The target is a bacterial transcription regulator AsnC/Lrp ligand binding domain-containing protein.

Target sequence: MATKAYILIKVKAGRTKDVLQALKRLAGVEQAHSCFGRPDIIMFITVGDERALSDVVITKIHQVEGVEETDTHIVADT

Starting nanobody, numbered sequentially along the chain: QVQLVESGGGLVQPGGSLRLSCAASGIDIKNAVLGWYRQAPGKQRELVARSISDDNLDYADSVKGRFTISRDNDKSTVYLQMNSLKPEDTAVYYCNILYSVGSPSRYRRSWGQGTQVTVSS

Structure prediction before any mutation:
């Protein structure tokens, strides 16, 4: 079953534009936007399952230089 | 507060070996994702090795078969065994740790200060 999630991202000061562009290139990203206030970026992603979601967060999102924290909210409805 | 201190870098001849250590304080590394990155002068930082779990390891193609990442949870220490070193391995090596903060869905990353590895004849 596909897993959908909102991911709230804190970014190092001055890096938001570069991080946003890098995140938009990731597979499965449906939306990504910078925000005033908190979080710095919110993104919506669809991946194959919860294992794939964890892998994207750990190996893809956090590999982007400037990403400091993530907070993943898995969509609970079908 | 999380602190990471690398050690074990130095000057070594091509073909030699080094073992890097990264001591973590302020955090339990048992469930953390551990990594080694390197940055050569004038180049972007690149992933060298990552341990997502004891059985889930990633290596850069350029180091596969030569480098091994490992951890000792009891000592809160991350290691990088580097064998068959080449001049192109010359770089500052950084450890990092990705760990949960407050809840299992939240991650934060912390970096060490780096240790210099120089491979030259």
């Amino acid at each position: 079953m596909a897993t959908k999630a909102y991911i709230l991202i804190k970014v190092k000061a001055g890096r938001t534009k570069d991080v946003l562009q890098a995140l938009k290139r990731l597979a499965g990203v449906e939306q990504a936007h910078s925000c005033f206030g908190r979080p710095d970026i919110i993104m919506f992603i669809t991946v194959g399952d919860e294992r794939a979601l964890s892998d994207v967060v750990i190996t893809k999102i956090h590999q982007v230089e400037g990403v400091e924290e993530t907070d993943t909210h898995i969509v609970a409805d079908t | 507060q999380v602190q990471l201190v690398e050690s074990g870098g130095g000057l070594v001849q091509p073909g030699g070996s080094l073992r890097l250590s990264c001591a973590a304080s302020g955090i339990d590394i048992k469930n953390a994702v551990l990594g080694w990155y390197r940055q050569a002068p004038g180049k972007q930082r690149e992933l060298v090795a990552r341990s997502i779990s004891d059985d889930n390891l990633d290596y850069a193609d350029s180091v596969k078969g030569r480098f091994t990442i490992s951890r000792d949870n009891d000592k809160s220490t991350v290691y990088l065994q580097m064998n068959s070193l080449k001049p192109e391995d010359t770089a500052v090596y950084y450890c990092n740790i990705l760990y949960s903060v407050g809840s299992p869905s939240r991650y934060r990353r912390s970096w060490g200060q780096g240790t210099q590895v120089t491979v030259s004849s």

All structures here are computed models, and every effect on binding is a prediction, not a measurement.

## Variant 1: R108W

Arg108, in the binder's CDR3, packs against target Glu69 and forms a salt bridge with it. R108W is predicted to leave the stability of the complex essentially unchanged, and the starting design remains the parent. Tryptophan still lies against Glu69 and hydrogen-bonds to it, suggesting that the charge pair is replaceable.

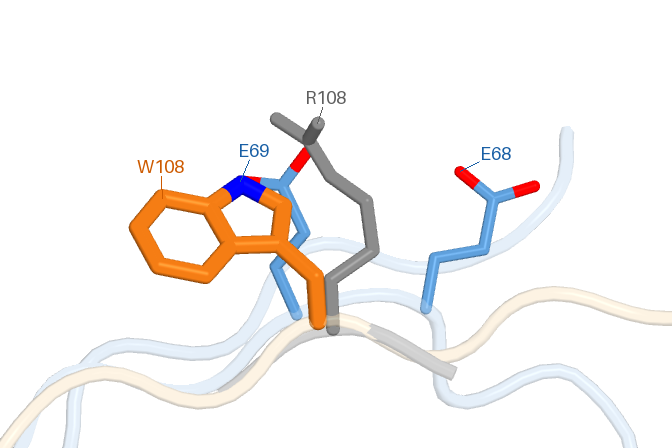
R108W near Glu68 and Glu69, with the old side chain gray, the new one orange and target residues blue. Each close-up shows one of several predicted models, with close polar atoms joined by dashes; some don't hold up in repeat predictions, and the text doesn't count them.

## Variant 2: S105Y

Binder Ser105, in CDR3, hydrogen-bonds to target Asp71 and pairs backbones with Thr72. S105Y is predicted to stabilize the complex and becomes the parent. Tyrosine gives up the Asp71 bond but keeps the pairing and rests against Thr72 and Ile74. Covering these strand residues probably outweighs the lost polar contact.

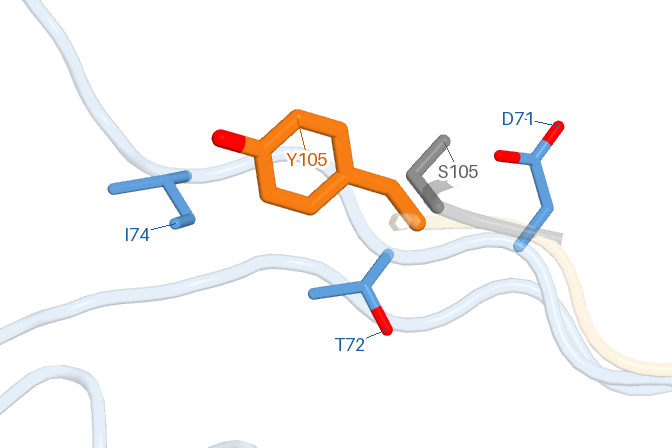
S105Y with target Asp71, Thr72 and Ile74.

## Variant 3: Y107F

Tyr107 of CDR3 contacts Val57, Ile58 and His62 on the target helix, while its backbone bonds to Thr70. Predicted stability holds steady with Y107F, which is not retained. Phenylalanine preserves all these contacts, so the hydroxyl appears to contribute little.

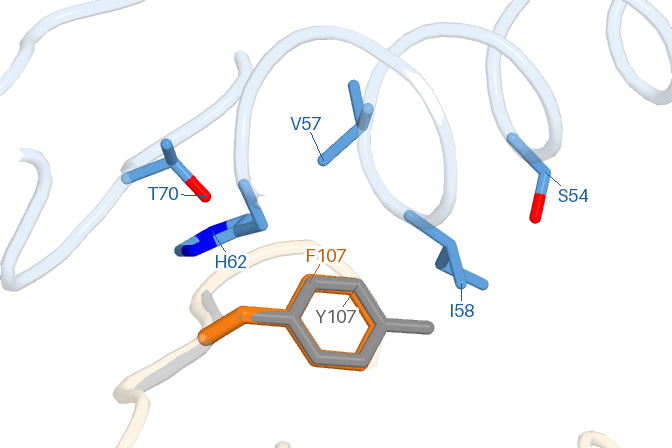
Y107F beside target Val57, Ile58, His62 and Thr70.

## Variant 4: Y107L

Y107L replaces the same helix-facing ring with a smaller aliphatic side chain. The substitution is predicted to stabilize the complex and is carried forward. Leucine keeps the backbone bond to target Thr70 but loses the close helix packing. The contacts do not explain the gain, although leucine may fit the space with less strain.

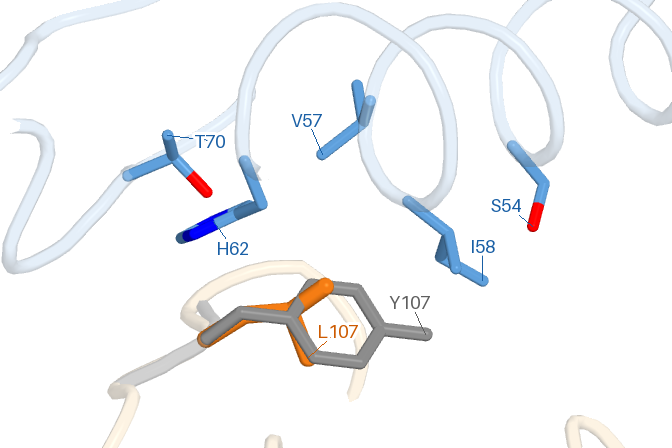
Y107L beside target Val57, Ile58, His62 and Thr70.

## Variant 5: I52Y

In CDR2, binder Ile52 only grazes target Thr59. Modelling indicates that I52Y destabilizes the complex, so the parent stands. Tyrosine packs against Thr59, but the hydrogen bond from binder Arg50, also in CDR2, to target Gln63 disappears. The larger ring may disturb how the loop meets the helix.

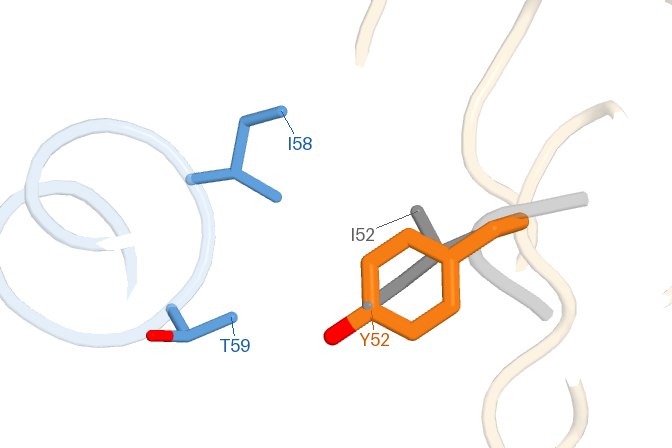
I52Y near target Ile58 and Thr59.

## Variant 6: L98Y

Leu98, in CDR3, sits against target Ile58 and His62. L98Y is predicted to destabilize the complex strongly and is discarded. Tyrosine retains only the His62 contact, and binder Arg50 loses both Thr59 and Gln63. The ring is probably too bulky to seat against this helix face.

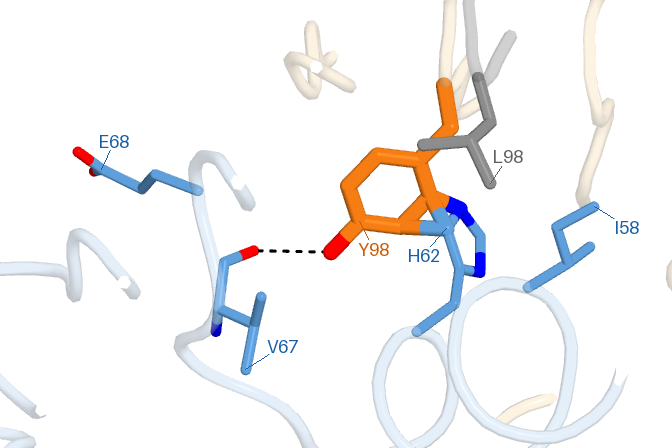
L98Y with target Ile58, His62, Val67 and Glu68.

## Variant 7: R106L

Arg106 of CDR3 forms a salt bridge with target Glu69 and lies against Asp71. With R106L, no appreciable change in stability is predicted, and the parent is kept. Leucine packs against both acidic residues, which may compensate for the missing charge pair.

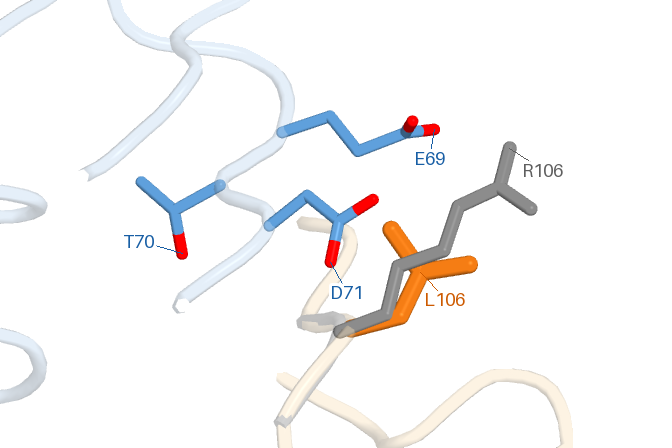
R106L alongside target Glu69, Thr70 and Asp71.

## Variant 8: L107S

The parent's Leu107 engages the target through its backbone bond to Thr70. The prediction for L107S is a destabilized complex, and leucine stays. Serine makes the same bond, so the contacts do not account for the loss. A small polar group may leave the space near target Val57 and Ile58 poorly filled.

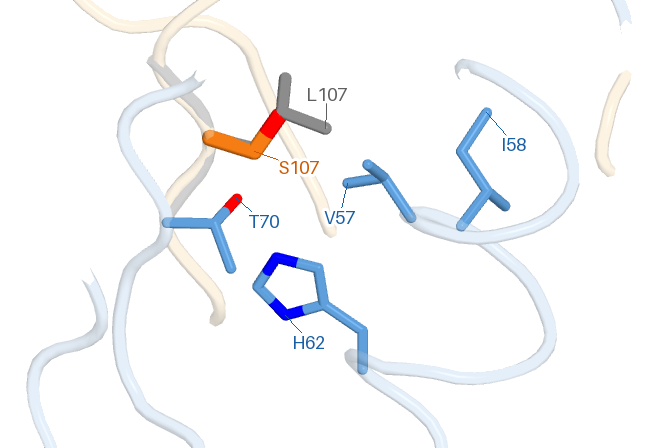
L107S near target Val57, Ile58, His62 and Thr70.

## Variant 9: L98F

L98F places a ring without a hydroxyl where binder Leu98 meets target Ile58 and His62. Strong destabilization is predicted, and the variant is dropped. Like tyrosine, phenylalanine holds only His62, while binder Arg50 releases Thr59 and Gln63. The shared pattern implicates the ring's size and shape.

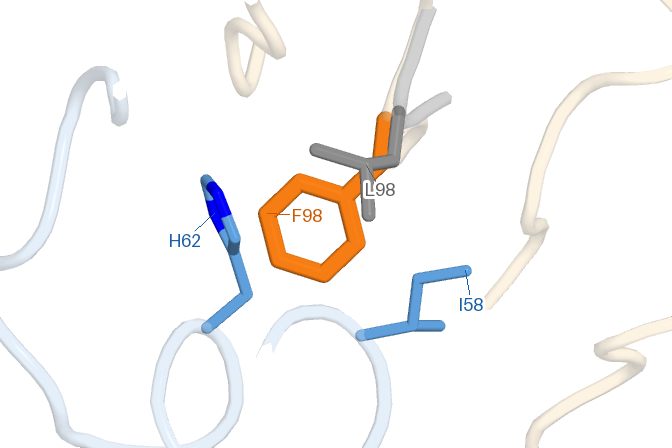
L98F with target Ile58 and His62.

## Variant 10: L107V

L107V shortens binder Leu107, whose backbone pairs with target Thr70. It is predicted to destabilize the complex, leaving the parent in place. Valine keeps the pairing and touches His62, but the bond from binder Arg50 to target Gln63 is lost. Hydrophobicity alone seems insufficient, and leucine's length and branching may suit the site better.

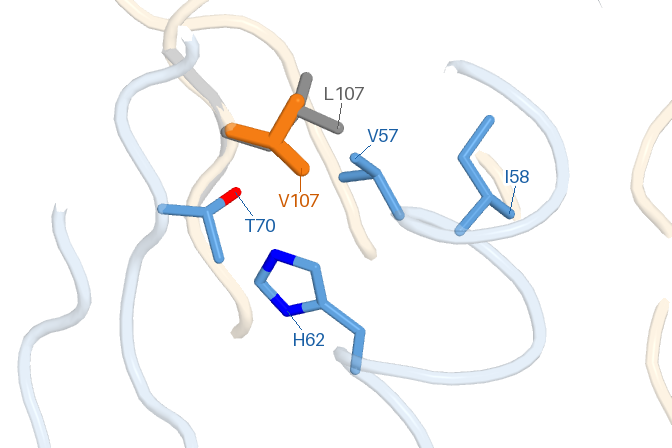
L107V near target Val57, Ile58, His62 and Thr70.

## Variant 11: Y105F

Binder Tyr105 covers target Thr72 and Ile74 and pairs backbones with Thr72. Y105F is predicted to be neutral, so tyrosine is retained. Phenylalanine reproduces these contacts, suggesting that the ring supplies the benefit at this position.

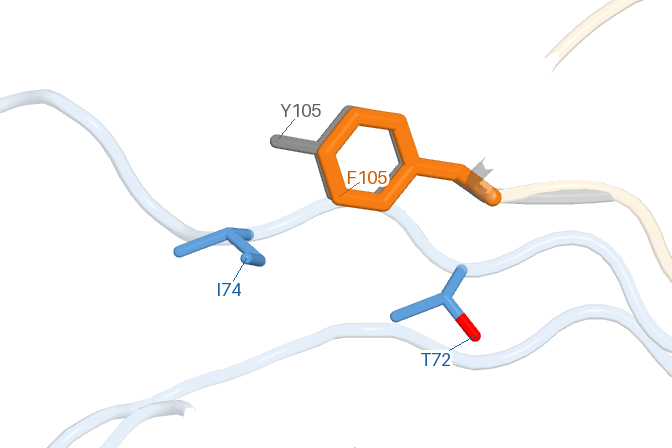
Y105F against target Thr72 and Ile74.

## Variant 12: R109L

Arg109 of CDR3 packs against target His62, hydrogen-bonds to that residue's backbone, and pairs its own backbone with Glu68. R109L is predicted to stabilize the complex and becomes the parent. Only the Glu68 pairing remains. The gain is not evident from the contacts, but a long, charged side chain may be costly to accommodate beside His62.

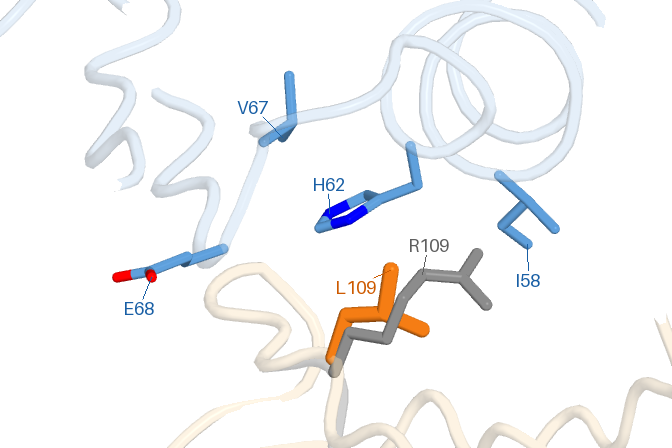
R109L with target Ile58, His62, Val67 and Glu68.

## Variant 13: R108S

R108S removes most of the binder side chain that packs against target Glu69 and bridges to its charge. The modelled complex is about as stable as before, and the parent is unchanged. Serine makes only glancing contact with Glu68 and Glu69. Together with R108W, this suggests that the side chain at 108 matters little.

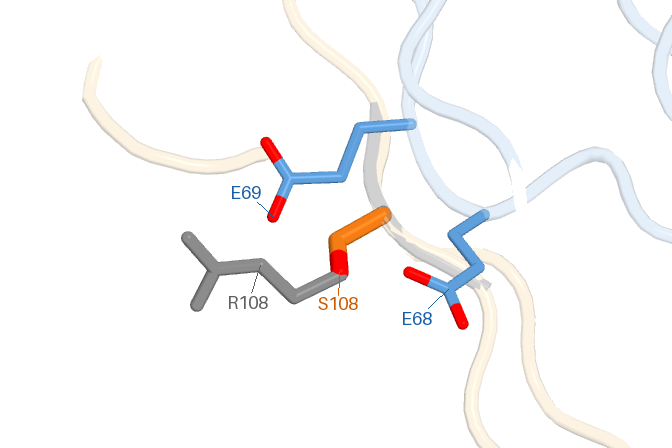
R108S near target Glu68 and Glu69.

## Variant 14: L109Y

Binder Leu109 holds the backbone pairing with target Glu68. L109Y is predicted to destabilize the complex severely and is not adopted. Tyrosine keeps the pairing, packs against His62 and Val67, and bonds to the His62 backbone, yet binder Arg50 loses target Gln63. As with arginine, pressing a large group against His62 seems to cost more than it returns.

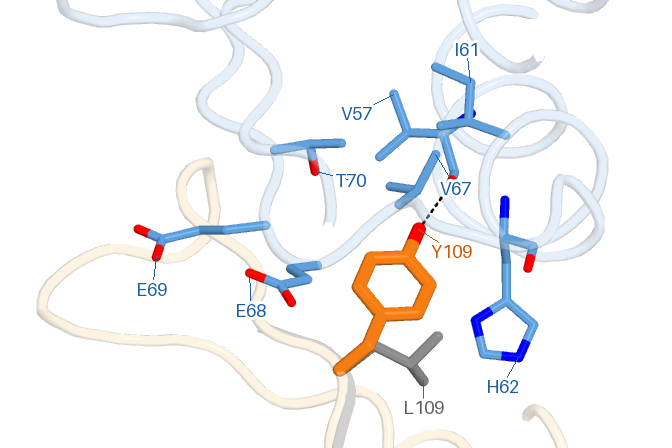
L109Y among target Val57, Ile61, His62, Val67 and Glu68 to Thr70.

## Variant 15: Y105F

Y105F recurs, now in the parent containing Leu109, where Tyr105 still lies over target Thr72 and Ile74. Predicted stability again stays level, and tyrosine remains. The packing and backbone bond persist, consistent with a dispensable hydroxyl.

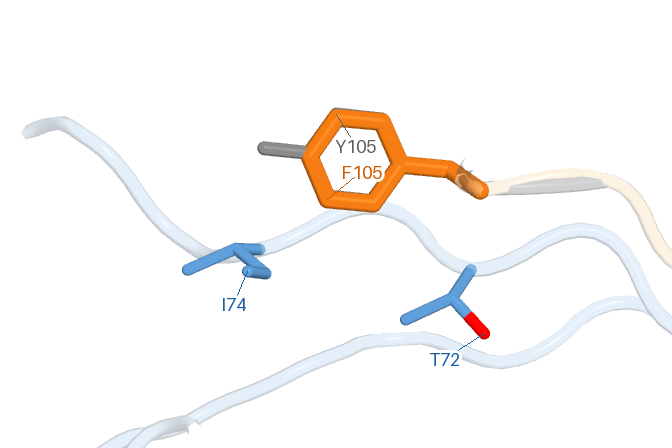
Y105F beside target Thr72 and Ile74.

## Variant 16: L109G

L109G removes the side chain from binder Leu109, the backbone partner of target Glu68. The substitution is predicted neither to stabilize nor to destabilize the complex appreciably, so the parent is kept. Glycine maintains the pairing, and binder Leu107 now reaches target His62. Leucine's advantage over arginine therefore probably comes from removing an unfavorable side chain.

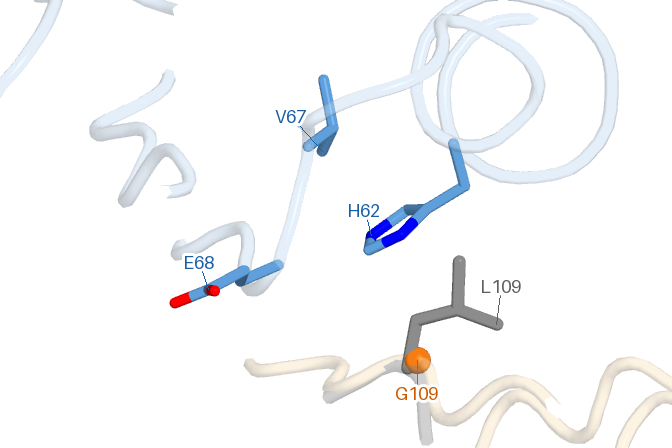
L109G near target His62, Val67 and Glu68.

## Final design and target preferences

The best design combines S105Y, Y107L and R109L. It is predicted to form a much more stable complex than the starting nanobody, with a confidently modelled interface.

Final sequence: QVQLVESGGGLVQPGGSLRLSCAASGIDIKNAVLGWYRQAPGKQRELVARSISDDNLDYADSVKGRFTISRDNDKSTVYLQMNSLKPEDTAVYYCNILYSVGSPYRLRLSWGQGTQVTVSS

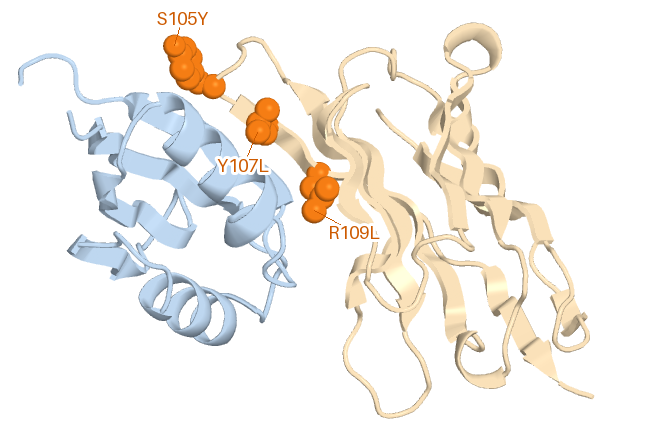
The final complex, with the target pale blue, the binder pale orange and side chains that differ from the start as orange spheres.

The predictions favor a CDR3 that runs along the target strand, with backbone bonds from binder positions 105, 107 and 109 to Thr72, Thr70 and Glu68. Position 105 benefits from an aromatic ring over target Thr72 and Ile74. Leucine is preferred at 107 over both rings and shorter side chains, while 109 accepts leucine or glycine. Either salt bridge to target Glu69, from 106 or 108, can be given up individually with little predicted effect.

On the target helix, binder Val33, Ile52 and Leu98 meet Ile58, Leu98 also contacts His62, and Arg50 engages Thr59 and Gln63. Framework Arg45 rests against target Glu65, although positions 33, 45 and 50 are not varied here. The predictions favor keeping aliphatic side chains against the helix and preserving the Arg50 bond to Gln63, whose loss accompanies most destabilizing substitutions. They argue against tyrosine at 52 and, most strongly, against aromatic rings at 98 or tyrosine at 109, even where a ring adds contacts.